Researcher: The target is ribonuclease VapC: MKYMDASALVPLIVAEPGSRLAQAWLLEDDHVVTWAWTRTEITSAIERRAREGALTRRQRRTVLDRLRSFAAGWDEVIDVLSVRARANAVLARHPLRAADAGQLGAALLVNEQLSDPLVFLCLDQRLSDAAEREGLGVADTGD

The starting nanobody, numbered sequentially along its chain, is: QVQLQESGGGLVQAGGSLRLSCAASGNSISDYVMGWYRQAPGKEREFVAAIFFGDTTYYADSVKGRFTISRDNAKNTVYLQMNSLKPEDTAVYYCASILGRYWGQGTQVTVSS

In silico complex, binder last:
Amino acid sequence: MKYMDASALVPLIVAEPGSRLAQAWLLEDDHVVTWAWTRTEITSAIERRAREGALTRRQRRTVLDRLRSFAAGWDEVIDVLSVRARANAVLARHPLRAADAGQLGAALLVNEQLSDPLVFLCLDQRLSDAAEREGLGVADTGD
Amino acid sequence: QVQLQESGGGLVQAGGSLRLSCAASGNSISDYVMGWYRQAPGKEREFVAAIFFGDTTYYADSVKGRFTISRDNAKNTVYLQMNSLKPEDTAVYYCASILGRYWGQGTQVTVSS
């Protein structure tokens, strides 16, 4: 089981830099956990690409259908108030955006129920560093 | 939802070739990351191959260079071409949608020495 942030999931759906790394992560362990807002963040990323002309109308529809199929297979943290409490705490400790704090807060909530550190996967080094400082496992992508 | 049916398994001599097919009904396989897994008697299920969106492929080290995953979206079918087969390739082979949790019933492949 691993937590995947929106930045780790977007490359699986839309071909872009980081796709090969995200694919390898998925194949190592396909028991994926994320949280309720992650799908909205991914939708935002898709719609932005469409507005900027990086996706045609047909490609946008295809990618949204892929997101639907993919999301049906992952597990979601849905206890938004518990995630918010942890997100607020990590914002006091780390220079994160609110969306990143939500991801980290959700992962910390899940981690509390585990014997070993939950692995947190994302493509943002600042968020990965914060996750490690909070006691989560992270991918070794080199220094 | 999707239903998956494997075919093309059988008995083959070492060094031989076999092509497995995975026919899907329901949703299009173009909406899923598709893969093959195998399970030998008394062993855990193991990953064999996957095909991602844009037809990027991945293989387990034990089958690289010998097996090829492909798909035909018009036929809603995934294939596994298995060449240079070895006795250790003997297993039940399963087609699956990665993350989608859809599995075929499996097809037996037996490689005799």

Modeller: All structures and binding outcomes here are computed rather than measured, and may be mistaken.

Researcher: The first trial is F52Q, in the binder's CDR2. Phe52 rests against the target's Gln23, Leu26 and Leu27. What does glutamine do there?

Modeller: Predicted binding is far weaker, and the variant has no reliable placement on the target. A polar amide is probably a poor substitute for a ring covering leucines. The starting design remains the current lead.

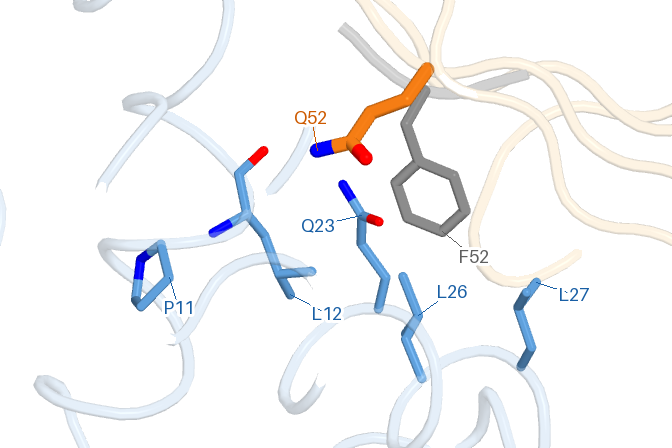
F52Q overlaid on the earlier pose near target Gln23, Leu26 and Leu27, with the old side chain gray, the new one orange and target residues blue. The close-ups each come from a single predicted structure, whose polar contacts are dashed; the text goes by what most predictions agree on, which may be fewer bonds.

Researcher: Its neighbour Phe53 contacts the target's Leu12, Ile13 and Arg66. How does F53G fare?

Modeller: It ranks far lower, so Phe53 stays. Glycine has no side chain to cover that largely hydrophobic patch, and it may also loosen the loop.

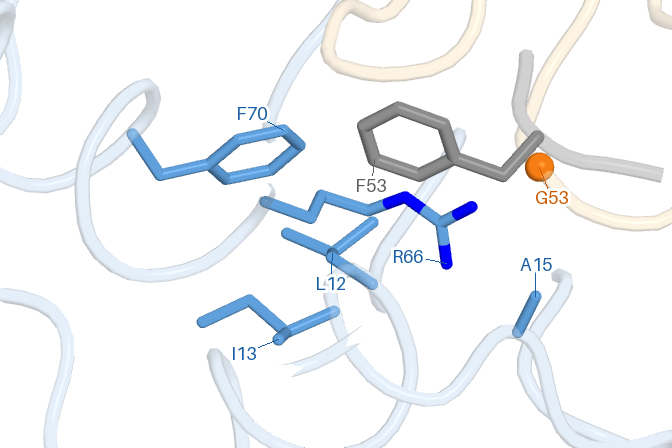
F53G beside target Leu12, Ile13 and Arg66.

Researcher: In CDR1, Val33 sits against the target's Phe70. What about V33I?

Modeller: That is predicted to bind better and becomes the current lead. Ile33 still meets Phe70, and its extra carbon plausibly fills the space more snugly. The gain comes even though binder Phe52 loses contact with target Leu26, and binder Phe53 with target Leu12.

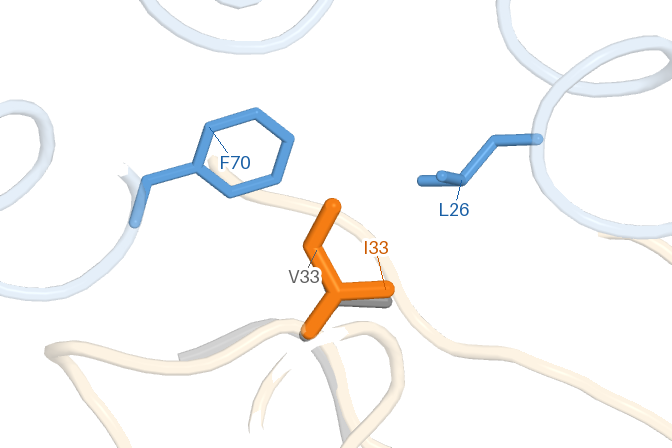
V33I with target Leu26 and Phe70.

Researcher: The binder's Ala50, in CDR2, touches target Leu27. What happens with A50T?

Modeller: It is expected to reduce affinity sharply, and alanine is kept. Thr50 touches the same leucine, so the contacts alone don't explain the drop. A branched side chain may fit awkwardly, and burying a hydroxyl against leucine could add to the cost.

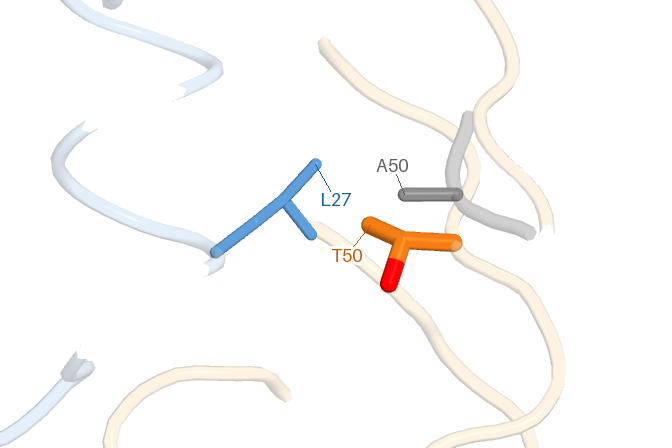
A50T next to target Leu27.

Researcher: And G54S? The binder's Gly54 only grazes the target's Ala15 and Arg66.

Modeller: The variant ranks lower and is set aside. Ser54 finds no lasting contact, although binder Phe53 regains target Leu12. Glycine can adopt backbone angles that strain other residues, and this part of CDR2 may need that freedom.

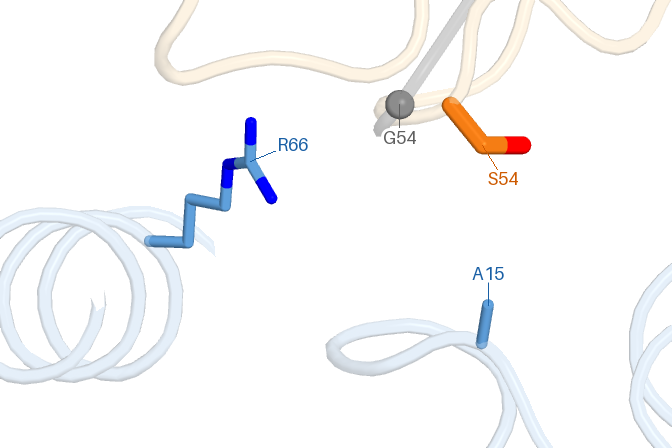
G54S near target Ala15 and Arg66.

Researcher: T56I+Y58W changes two CDR2 positions. Thr56 brushes target Gln23, while Tyr58 lies against target Arg20, Ala24 and Leu27. What is the result?

Modeller: The pair is predicted to stabilize the complex, and both mutations join Ile33 in the current lead. Trp58 keeps the tyrosine's partners and adds packing and a hydrogen bond with target Gln23. Ile56 only skims Arg20 and Gln23. A broad indole seems well suited to this helix face, but neither mutation is tested alone, so the credit belongs to the pair.

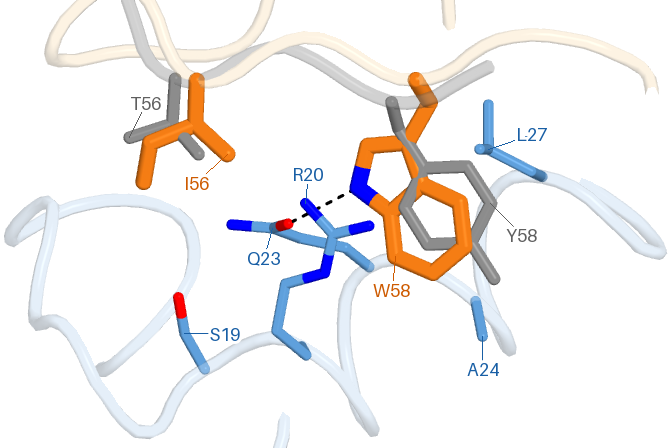
T56I+Y58W with target Arg20, Gln23, Ala24 and Leu27.

Researcher: In CDR3, Gly100 has no consistent contact with the target. What does G100N do?

Modeller: Predicted binding is much stronger, and Asn100 is carried forward. It forms a hydrogen bond to the backbone of target Ser69. Its neighbours gain too: binder Leu99 now meets target Leu26 and Trp74, and binder Arg101 hydrogen-bonds to the backbone of target Asp30. The short amide probably anchors the loop in a position that serves all of them.

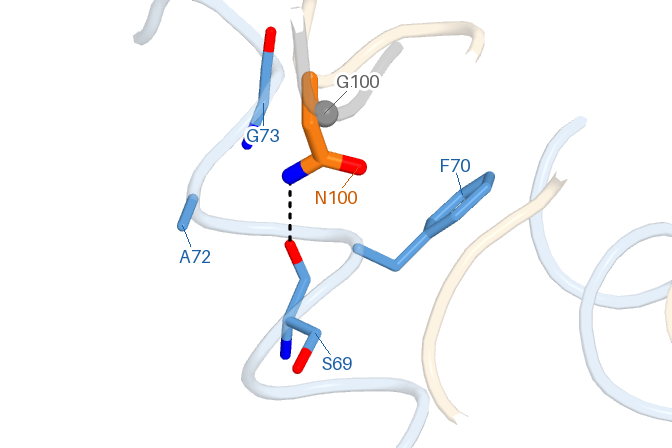
G100N beside target Ser69, Phe70, Ala72 and Gly73.

Researcher: Next is I33V+N100K. Binder Ile33 contacts target Phe70, and Asn100 has that bond to Ser69. How does the combination compare?

Modeller: It is predicted to bind far worse, so the current lead stands. Val33 still touches Phe70, but Lys100 merely brushes target Ser69, Ala72 and Gly73, without the hydrogen bond. Binder Leu99 loses target Trp74, binder Arg101 loses its bond to target Asp30, and the CDR2 phenylalanines shift their contacts. Losing the loop's anchor is a likely cause, though valine was already the less favored residue at 33 and may share the blame.

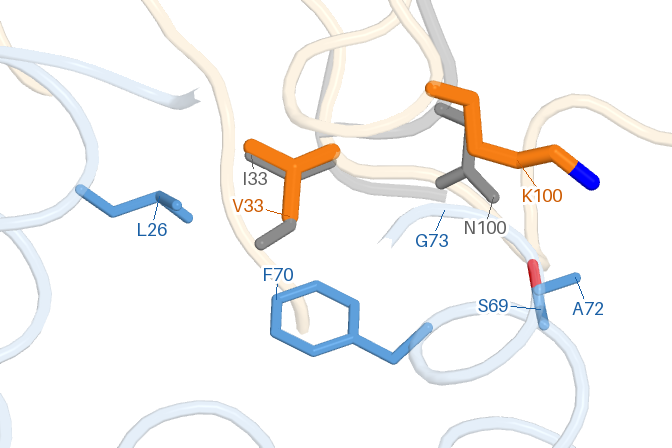
I33V+N100K with target Leu26, Ser69, Phe70, Ala72 and Gly73.

Researcher: Binder Leu99 nestles among the target's Leu26, Val32, Phe70, Gly73 and Trp74, and its backbone hydrogen-bonds to target Asp30. What about L99F?

Modeller: It is expected to reduce affinity, and leucine stays. Phe99 reaches the same residues, but the bond to Asp30 gives way to simple packing, and binder Ile98 loses target Leu26 and Asp30. The rigid ring may fit only by displacing the loop.

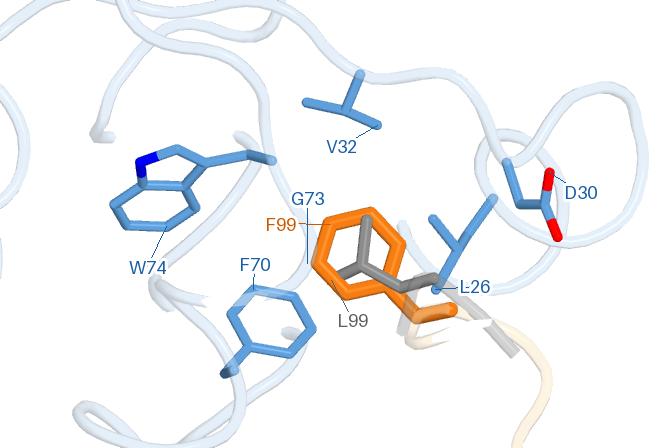
L99F among target Leu26, Asp30, Val32, Phe70 and Trp74.

Researcher: In the current lead, Phe52 touches target Leu12, Gln23 and Leu27, and Phe53 touches target Ile13 and Arg66. How does F52L+F53G do?

Modeller: It ranks far lower and is dropped. No dependable bound arrangement emerges, so there are no new contacts to interpret. F53G alone was already very costly, which leaves open whether leucine could serve at 52.

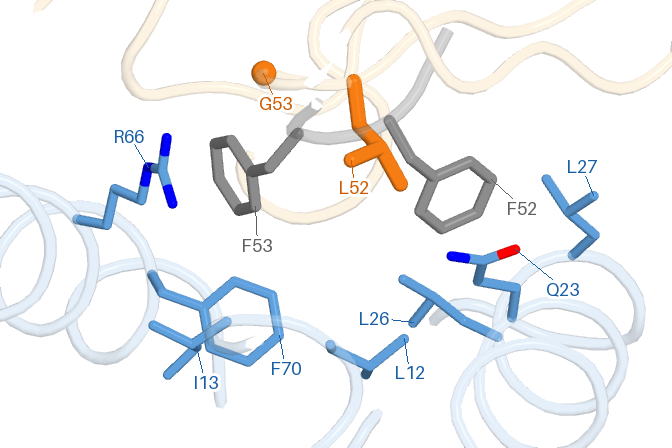
F52L+F53G overlaid on the earlier pose, with target Leu12, Ile13, Gln23, Leu27 and Arg66.

Researcher: CDR1's Asp31 makes only glancing contact with target Asp65 and Ser69. What does D31Y change?

Modeller: Predicted binding is about the same, and the current lead keeps Asp31. Tyr31 lies against target Asp65 and Arg66, and a negative charge near Asp65 is gone, yet no net benefit appears. Perhaps this spot is too exposed to water for either change to matter much.

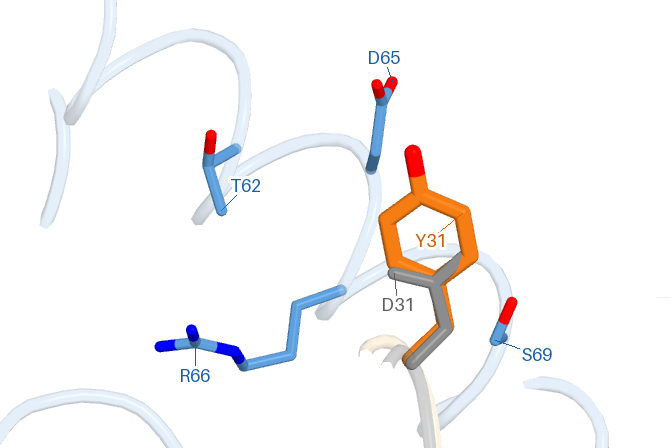
D31Y near target Asp65, Arg66 and Ser69.

Researcher: Then F53M+L99F. Binder Phe53 covers target Ile13 and Arg66, while Leu99 occupies the hydrophobic patch around target Phe70 and bonds to Asp30. What is predicted?

Modeller: The pair is predicted to destabilize the complex substantially, and neither is kept. Met53 touches Arg66 and Phe70 but not Ile13. Phe99 lacks the Asp30 bond and the contact with target Gly73, and binder Ile98 comes off target Leu26. Since L99F alone cost less, replacing the ring at 53 probably adds its own penalty.

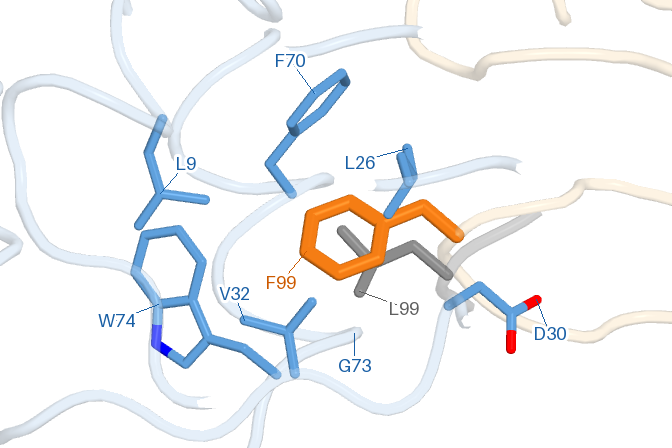
The L99F mutation of this pair, with target Leu26, Val32, Phe70 and Trp74.

Researcher: The binder's Tyr32 leans on target Ser69. What about Y32F?

Modeller: It ranks about level with the current lead, which retains tyrosine. Phe32 leans on Ser69 too, and binder Phe53 picks up target Phe70. The ring appears sufficient here, with little contribution from the hydroxyl.

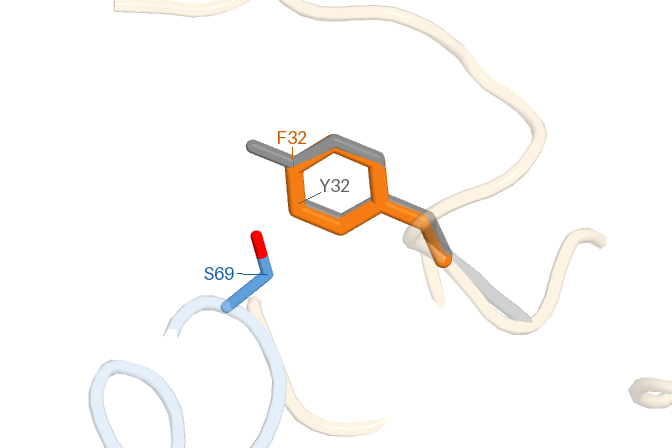
Y32F beside target Ser69.

Researcher: CDR3's Ile98 contacts target Leu26 and Asp30. How does I98W fare?

Modeller: Predicted binding is much weaker, so Ile98 remains. Trp98 keeps both partners and also reaches target Leu27, so the contacts offer no clear explanation. The bulky indole may crowd the interface or strain the loop; touching more residues need not mean fitting better.

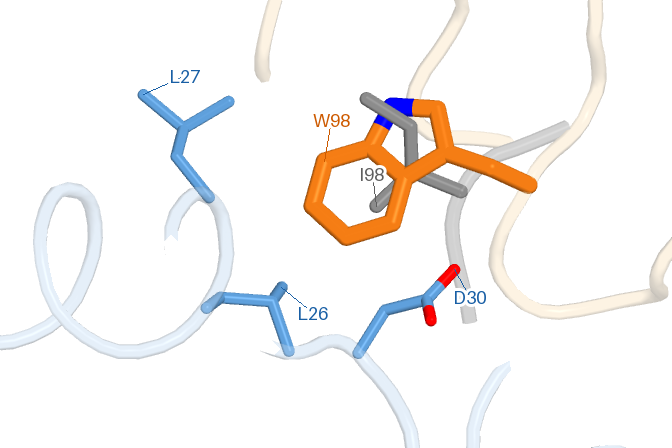
I98W with target Leu26, Leu27 and Asp30.

Researcher: L99M returns to the binder leucine that meets target Leu26, Val32, Phe70, Gly73 and Trp74. What does methionine do?

Modeller: Expected affinity is essentially unchanged, and Leu99 is retained. Met99 misses Trp74 but keeps the other partners and the backbone bond to target Asp30. A flexible hydrophobic chain can probably adapt to this site more easily than phenylalanine can.

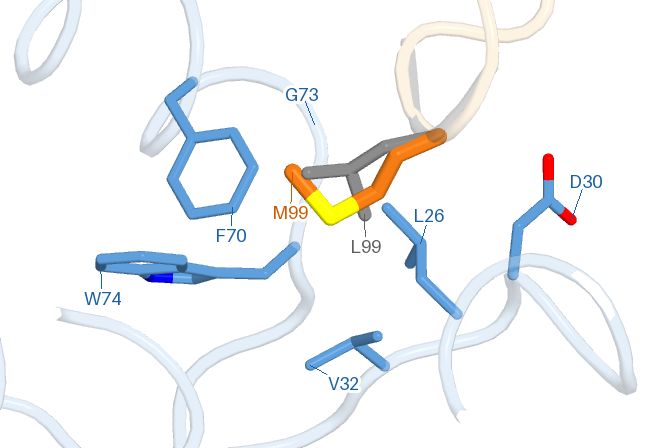
L99M among target Leu26, Asp30, Val32, Phe70 and Trp74.

Researcher: Binder Arg101 hydrogen-bonds to the backbone of target Asp30 and Gly73. What follows from R101Y?

Modeller: It is predicted to bind worse, and arginine stays. Tyr101 packs against Asp30 and bonds to the backbone of target Asp30 and His31, but the Gly73 link disappears, and binder Leu99 loses target Trp74. Arginine's long reach and multiple donors may let it bridge the target's loop and helix in a way tyrosine cannot.

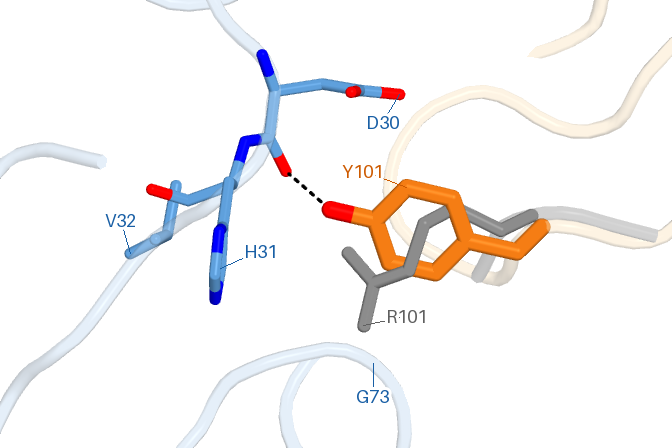
R101Y near target Asp30, His31 and Gly73.

Researcher: In the current lead, Ala50 only lightly touches target Leu27. What about A50I?

Modeller: It ranks lower and is not adopted. Ile50 makes fuller contact with Leu27, but may crowd its surroundings. Threonine, though smaller, cost more in an earlier design, which suggests that polarity matters here as well as shape.

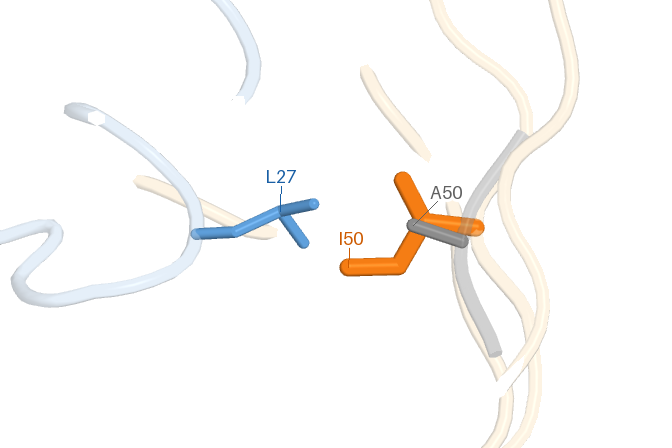
A50I next to target Leu27.

Researcher: Which design comes out best overall?

Modeller: The one carrying V33I+T56I+Y58W+G100N. It is predicted to bind far better than the start, with a confidently modelled interface.

Its sequence is: QVQLQESGGGLVQAGGSLRLSCAASGNSISDYIMGWYRQAPGKEREFVAAIFFGDITWYADSVKGRFTISRDNAKNTVYLQMNSLKPEDTAVYYCASILNRYWGQGTQVTVSS

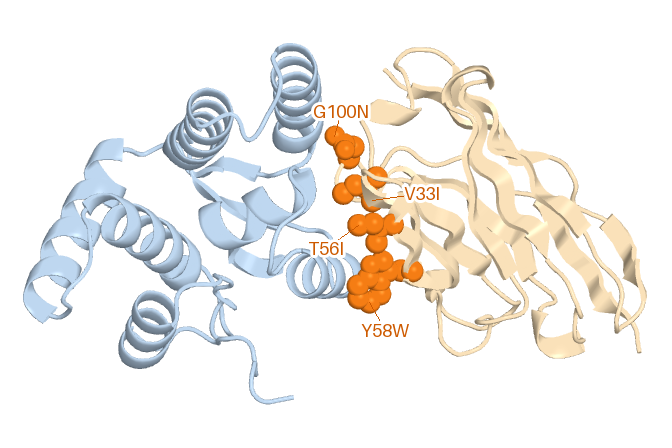
The whole final complex, with the target pale blue, the binder pale orange and side chains that differ from the start as orange spheres.

Researcher: So what does this target want from a binder?

Modeller: The predictions favor well-fitted hydrophobic cover over its helices. In CDR2, that means Phe52 against target Leu12, Gln23 and Leu27, and Phe53 against target Ile13 and Arg66. Binder Trp58, favored together with Ile56, lies along the target helix from Arg20 to Leu27, where framework Phe47 also meets Leu27. In CDR1, isoleucine at 33 suits target Phe70 better than valine does.

In CDR3, they favor isoleucine at 98 and leucine or methionine at 99, followed by side chains that hydrogen-bond to the target's backbone: Asn100 to Ser69, and Arg101 to Asp30 and Gly73.

On the binder, they argue against removing the rings at 52 and 53, placing bulky aromatics at 98 or 99, or trading Arg101 for tyrosine. Positions 31 and 32 tolerate the swaps tried, while 50 and 54 are predicted to do best left small, as alanine and glycine.